User: How can a minibinder grip a site that mixes exposed strands and hydrophobic patches with charged side chains? The target is a ubiquitin-related protein from Mycena.

Target: MSAASGEDVKPDVSKIHITVEFNGIQTTFLTKKNKPLFKVLNTFCEKIGVDRKTVKFNFEGVNIRGEETTAEELGIEDGDVIDGQIFQEGGCCLVI

Starting binder: SYEEYFKNYGIYFIYEYDEEGEPDIYGIMFSKEGIKRLIKDNGSAEAAVEIIYEYYKEQMKKYGVSEKDLKKFKKILLKILKKLQ

The two are predicted to dock like this:
């Protein structure tokens, strides 16, 4: 009969390299694929001196919005690129 | 120094720790233009990767990054630089 030790899962999470591209700047990070991308994206914004809230990040056309969204959930693999863009001017709702 | 050398190309290295002081997020930041200059000055994307990797691995080993992860970094960096050359 399986013991209670089965509940204490210690997954061996692979690390991946994610490239974040914004405004001609590229930053390649090594991070665990099950870590919230929020931390990676915040670190990127801090290093380039922009407010995280002014940048929209996308992977293959999918907006990365959740604070708990991970690379694993999005199917991001080693060396993939997240693209950052400034929100549209005059109010982020200009495009309706 | 390597830091001054890379600074002249607009290349910066990133090191972030988790709350326990362990390596969490680390990487390299560069402009497209700066990395292209590095490639030109070193003669190839491969040569540029070697000089970046030589410095990066020494820093990352002190930081606790495994050699396996360092070799993956090198391969990914080469792919990136080849796209930019």
């Amino acid at each position: 009969m399986s013991a209670a030790s089965g509940e204490d899962v210690k997954p061996d999470v692979s690390k991946i390299h994610i490239t974040v591209e914004f405004n001609g700047i590229q930053t390649t990070f090594l991070t665990k694929k099950n870590k919230p991308l929020f931390k990676v994206l915040n670190t990127f914004c801090e290093k380039i001196g922009v407010d995280r809230k002014t940048v929209k990040f996308n992977f293959e056309g999918v907006n990365i919005r959740g604070e708990e969204t991970t690379a694993e959930e999005l199917g991001i693999e080693d060396g993939d690129v997240i693209d950052g863009q400034i929100f549209q001017e005059g109010g982020c709702c200009l495009v309706i | 120094s390597y830091e001054e050398y890379f600074k002249n190309y607009g290349i910066y290295f990133i090191y972030e720790y988790d709350e326990e002081g362990e390596p969490d997020i680390y990487g390299i930041m560069f402009s497209k233009e700066g990395i292209k200059r590095l490639i030109k000055d070193n003669g190839s994307a491969e040569a540029a990767v070697e000089i970046i990797y030589e410095y990066y691995k020494e820093q990352m080993k002190k930081y606790g990054v495994s050699e396996k992860d360092l070799k993956k970094f090198k391969k990914i960096l080469l792919k990136i630089l080849k796209k930019l050359q």

Model: It has to satisfy backbone hydrogen bonds and cover greasy surface without stranding charges. Here the binder's second strand pairs with the target's Gln26, Thr28 and Leu30, flanked by its first strand and fourth helix. All structures and outcomes discussed are computed predictions, untested by experiment.

User: What do leucine in place of Ile25 and phenylalanine in place of Tyr26 do on the binder's second strand?

Model: The design comes out ahead in the prediction and becomes the baseline. Leu25 keeps the target's Phe29 and Val40 and adds Thr31 and Thr43, so its shape may fill that patch better. Phe26 meets the target's Leu30 as tyrosine does.

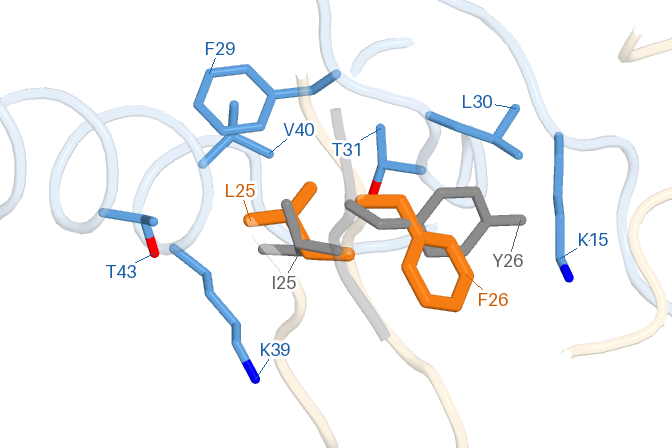
Leu25 and Phe26 near the target's Phe29, Leu30 and Val40, with old side chains gray, new ones orange and target residues blue. These views use one predicted model apiece and draw its polar contacts as dashes; only those that persist from model to model count as bonds in the text.

User: And lysine in place of Asn8, with glutamine in place of Phe26?

Model: This falls behind. Position 8, in the first helix, has no stable contact either way. Polar Gln26 keeps the backbone bond but stops packing against the target's Leu30, and binder Lys72 loses its salt bridge to the target's Asp78.

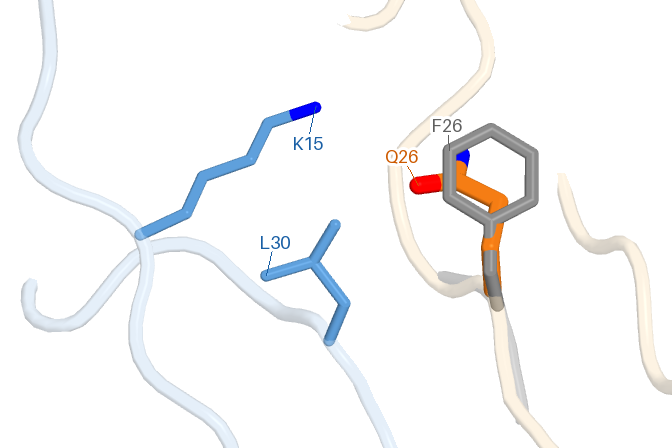
Glutamine in place of Phe26, with the target's Lys15 and Leu30.

User: What about tyrosine in place of Ile80, in the fourth helix?

Model: The prediction is level, so the baseline stays. Isoleucine only grazes the target, while tyrosine packs and hydrogen-bonds with its Gln26. An exposed hydrogen bond may gain little over one to water.

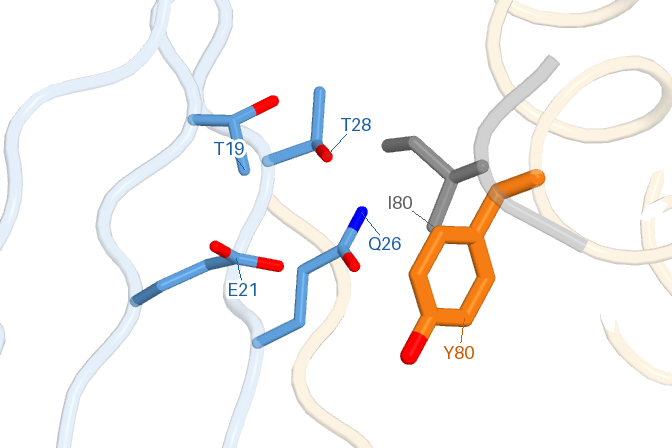
Tyrosine in place of Ile80, near the target's Gln26 and Thr28.

User: Glutamate in place of Asp18, and proline in place of Asp24?

Model: The pair comes out behind. On the second strand, Asp24 forms salt bridges with the target's Lys35 and Lys39, and proline loses both. Loop residue Glu18 picks up Lys35 and binder Glu22 reaches the target's Lys32, apparently without compensating.

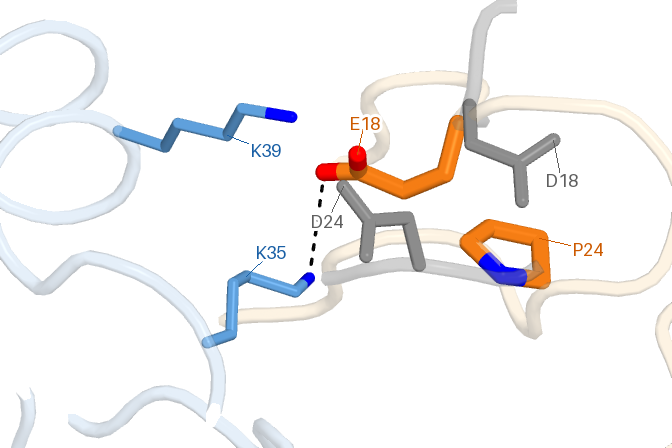
Pro24 and Glu18, with the target's Lys35 and Lys39.

User: Suppose arginine goes in place of both Ile28 and Phe73, proline in place of Lys72, and isoleucine in place of Leu84?

Model: That lands far behind, with no reliable binding arrangement predicted. In the baseline, Ile28 pairs with the target's Thr28, while Lys72 and Phe73 meet its Asp78 and His17. Proline could disrupt the fourth helix, but no substitution is isolated.

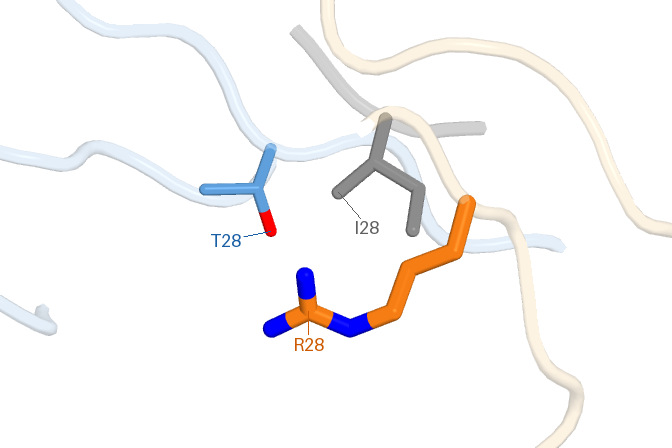
Arginine in place of Ile28, with the target's Thr28.

User: How about alanine in place of Ile14, leucine in place of Phe30, valine in place of Ile76 and glutamate in place of Ile80?

Model: The design drops far behind, and its placement is uncertain. Three side chains shrink: Ile14, on the first strand, covers the target's Phe29 and Lys47, Phe30 its Gln26, and Ile76 its His17. Their combined loss of packing is a plausible cause.

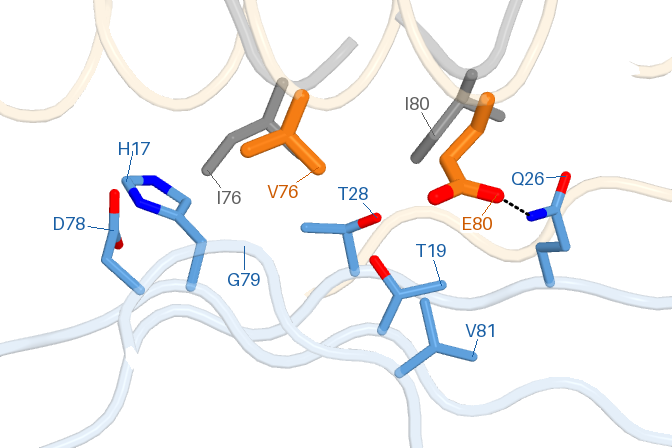
Val76 and Glu80, near the target's His17, Thr28 and Asp78.

User: Isoleucine in place of Leu25, phenylalanine in place of Met29, glutamate in place of Asp69 and leucine in place of Phe73?

Model: The prediction puts this far behind. Ile25 gives up the target's Thr31 and Thr43 while gaining Lys39, and Glu69 shifts from its Leu30 to Lys15. Phe29 adds the target's Ile48 and Leu73 retains His17, so the contacts explain the size of the drop poorly.

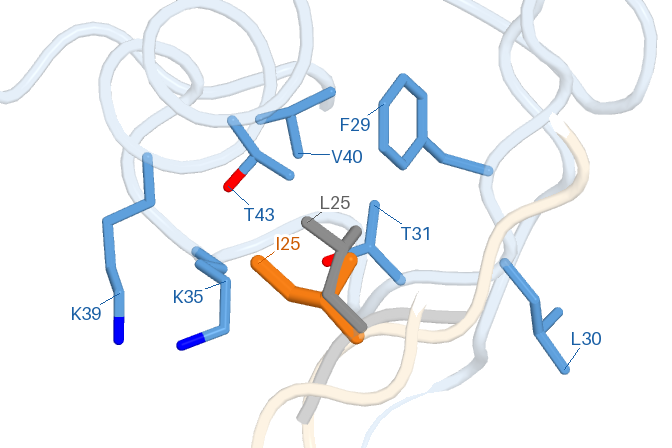
Isoleucine in place of Leu25, near the target's Phe29, Val40 and Thr43.

User: What of tyrosine in place of Phe26, with phenylalanine in place of Ile28?

Model: It comes out about even. Both strand positions keep their backbone bonds, to the target's Leu30 and Thr28. Tyrosine's harmless return hints that Leu25 supplies the earlier gain.

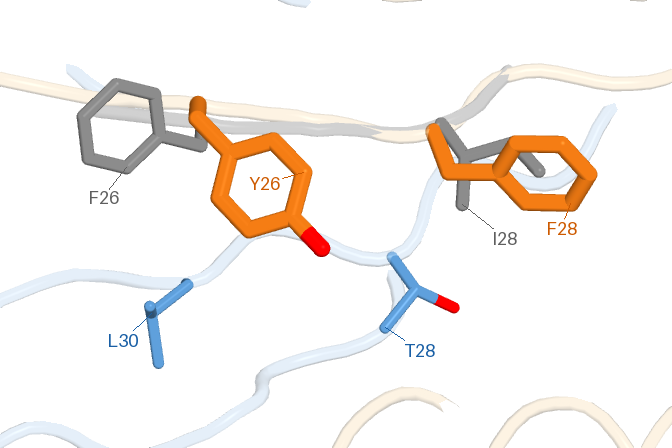
Tyr26 and Phe28, with the target's Thr28 and Leu30.

User: And alanine in place of Val65, in a binder loop?

Model: This comes out ahead and is carried forward. Valine packs against the target's Leu30, whereas alanine hardly reaches it. Less contact does not explain a gain, though the smaller residue might ease crowding.

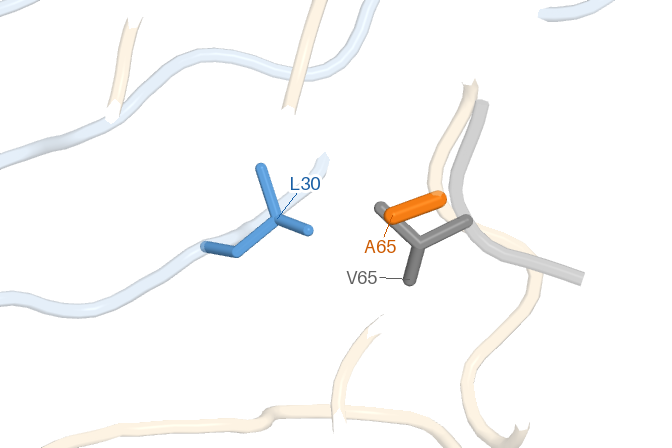
Alanine in place of Val65, beside the target's Leu30.

User: Tyrosine in place of Phe30 and threonine in place of Ser31, where the second strand ends?

Model: Together they move ahead, giving a new baseline. Tyr30 keeps the contacts with the target's Gln26, and its hydroxyl allows a hydrogen bond to Thr28. Thr31, a methyl larger than serine, packs on the target's Ile25, and binder Ile80 settles against Thr28. Either substitution could be responsible.

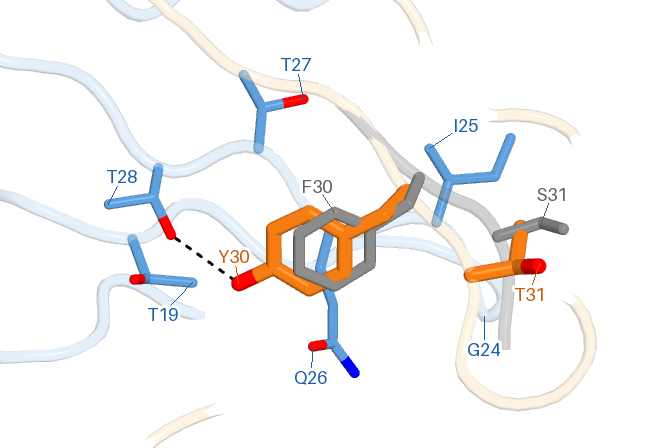
Tyr30 and Thr31, with the target's Ile25, Gln26 and Thr28.

User: What happens with glutamine in place of Ile14 and histidine in place of Phe73?

Model: The design ends up far behind. Gln14 trades the target's Phe29 for Thr43, and binder Glu16 loses its salt bridge to Lys47. His73 still touches the target's His17. Both substitutions make hydrophobic contact positions polar, which may be the cost.

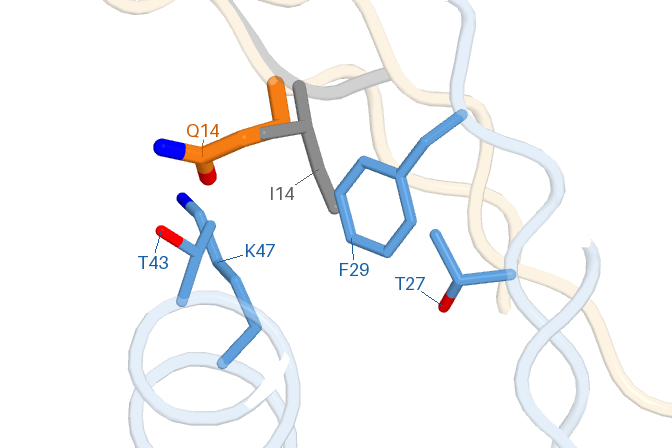
Glutamine in place of Ile14, near the target's Phe29, Thr43 and Lys47.

User: Leucine in place of Phe26, and tyrosine in place of Phe73?

Model: The prediction hardly moves. Leu26 packs on the target's Leu30, and Tyr73 reaches it too while keeping His17, though binder Ile28 loses its packing on Thr28. Both replacements preserve a large nonpolar surface.

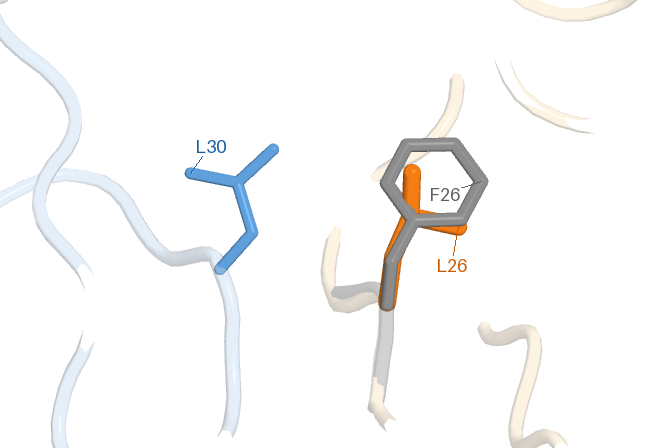
Leucine in place of Phe26, beside the target's Leu30.

User: Now aspartate in place of Glu16, leucine in place of Phe26, lysine in place of Met29 and glycine in place of Asp69?

Model: This finishes far behind. The shorter Asp16 loses the salt bridge to the target's Lys47. Lys29 loses packing on Lys47 and Ile48, possibly through charge repulsion, and Gly69 may loosen the fourth helix. Binder positions 14, 25 and 28 also shed contacts.

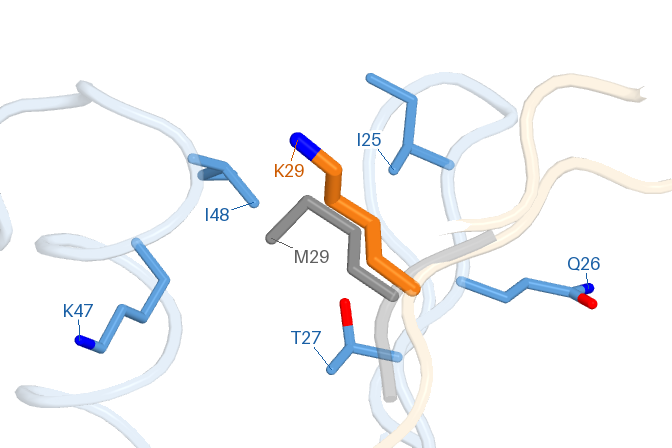
Lysine in place of Met29, near the target's Ile25, Lys47 and Ile48.

User: What about just leucine in place of Ile28?

Model: It ties with the baseline. Side-chain packing on the target's Thr28 goes but the backbone bond stays, suggesting that the packing matters little.

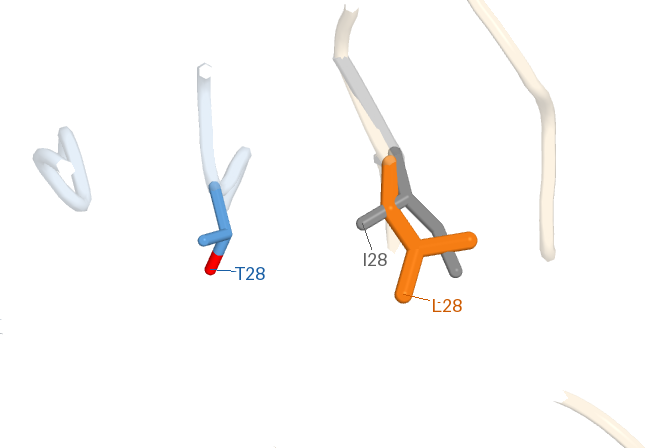
Leucine in place of Ile28, with the target's Thr28.

User: Threonine in place of Ile28, arginine in place of both Tyr30 and Phe73, and alanine in place of Leu84?

Model: These come out far behind. Strand pairing survives, Arg30 reproduces tyrosine's contacts, and Arg73 adds a bond to the backbone of the target's Thr28. Binder Ile80 loses its packing there, and Ala84 makes no lasting contact. Those changes seem too small, so burying two charges may be the problem.

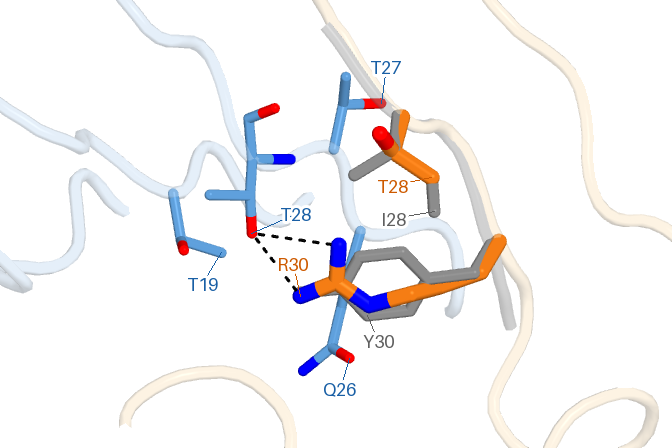
Arg30 and Thr28 of the binder, near the target's Gln26 and Thr28.

User: Lysine in place of Gly27, and leucine in place of Lys72?

Model: The design falls far behind, with no dependable complex predicted. Gly27 lies in the paired strand, close to the target's Thr27, Thr28 and Phe29, where a long side chain may not fit. Leucine also cannot form Lys72's salt bridge to the target's Asp78.

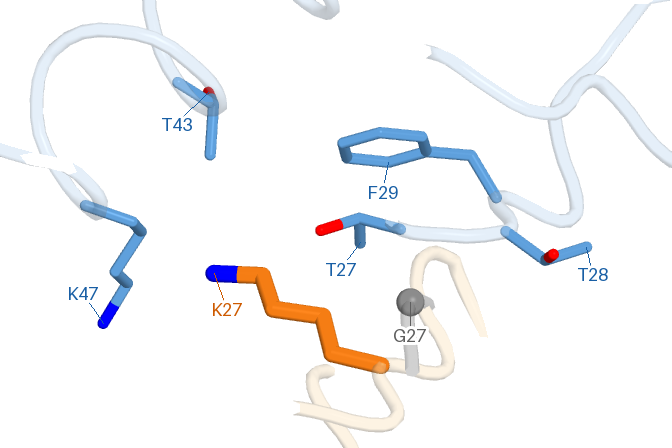
Lysine in place of Gly27, near the target's Thr27 and Phe29.

User: And glutamine in place of Glu16, with phenylalanine in place of Tyr56?

Model: The outcome is essentially unchanged. Gln16 loses the salt bridge to the target's Lys47, so that bridge looks dispensable. Position 56, in the third helix, gives up only a glancing contact with the target's Leu30.

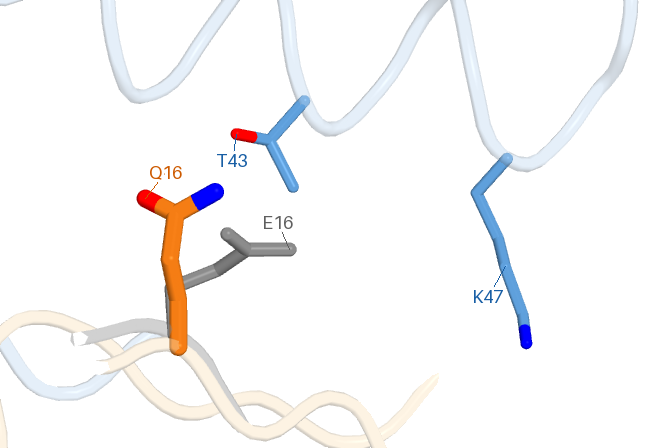
Glutamine in place of Glu16, with the target's Thr43 and Lys47.

User: What about arginine in place of Tyr12, valine in place of Ile14, leucine in place of Ile28 and glutamine in place of Met29?

Model: This comes out ahead and becomes the baseline. On the first strand, Arg12 gains a hydrogen bond to the backbone of the target's Lys47, and Tyr15 also bonds to that residue. Binder Asp69 gains a salt bridge to the target's Lys15. Val14 retains only the target's Lys47, Gln29 only its Ile25, and Leu28 keeps its backbone bond. The new polar contacts may outweigh the lost packing, though no single substitution can be credited.

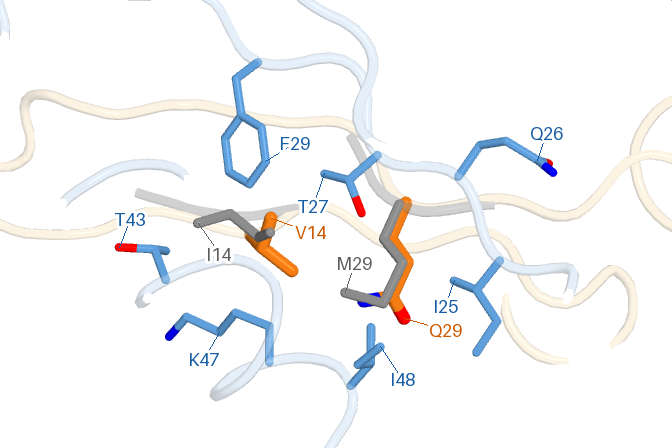
Gln29 and Val14, near the target's Ile25, Phe29 and Lys47.

User: Which design is best overall?

Model: That one, which is predicted far ahead of the start, with a confidently modelled interface.

Its sequence: SYEEYFKNYGIRFVYEYDEEGEPDLFGLQYTKEGIKRLIKDNGSAEAAVEIIYEYYKEQMKKYGASEKDLKKFKKILLKILKKLQ

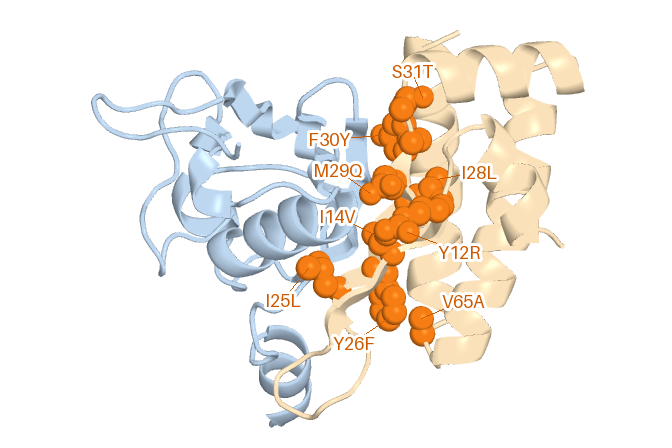
The final complex, with the target pale blue, the binder pale orange and side chains that differ from the start as orange spheres.

User: So what does this target want from a binder?

Model: The predictions favor a strand whose positions 26, 28 and 30 pair with the target's Leu30, Thr28 and Gln26. Along it, they favor aspartate at 24 facing the target's Lys35, leucine at 25 over its Phe29 and Val40, and tyrosine at 30 bonding to its Thr28, followed by threonine at 31. Positions 26 and 28 accept several hydrophobic side chains.

Around that strand, the best design has arginine at 12 and a nonpolar residue at 14 by the target's Lys47, alanine at 65, and an aromatic ring at 73 against its His17. The things to avoid, with the caveat that they appear only in combinations, are bulk at 27, proline at 24 or 72, positive charge at 28 through 30 or at 73, and shrinking several hydrophobic contacts at once.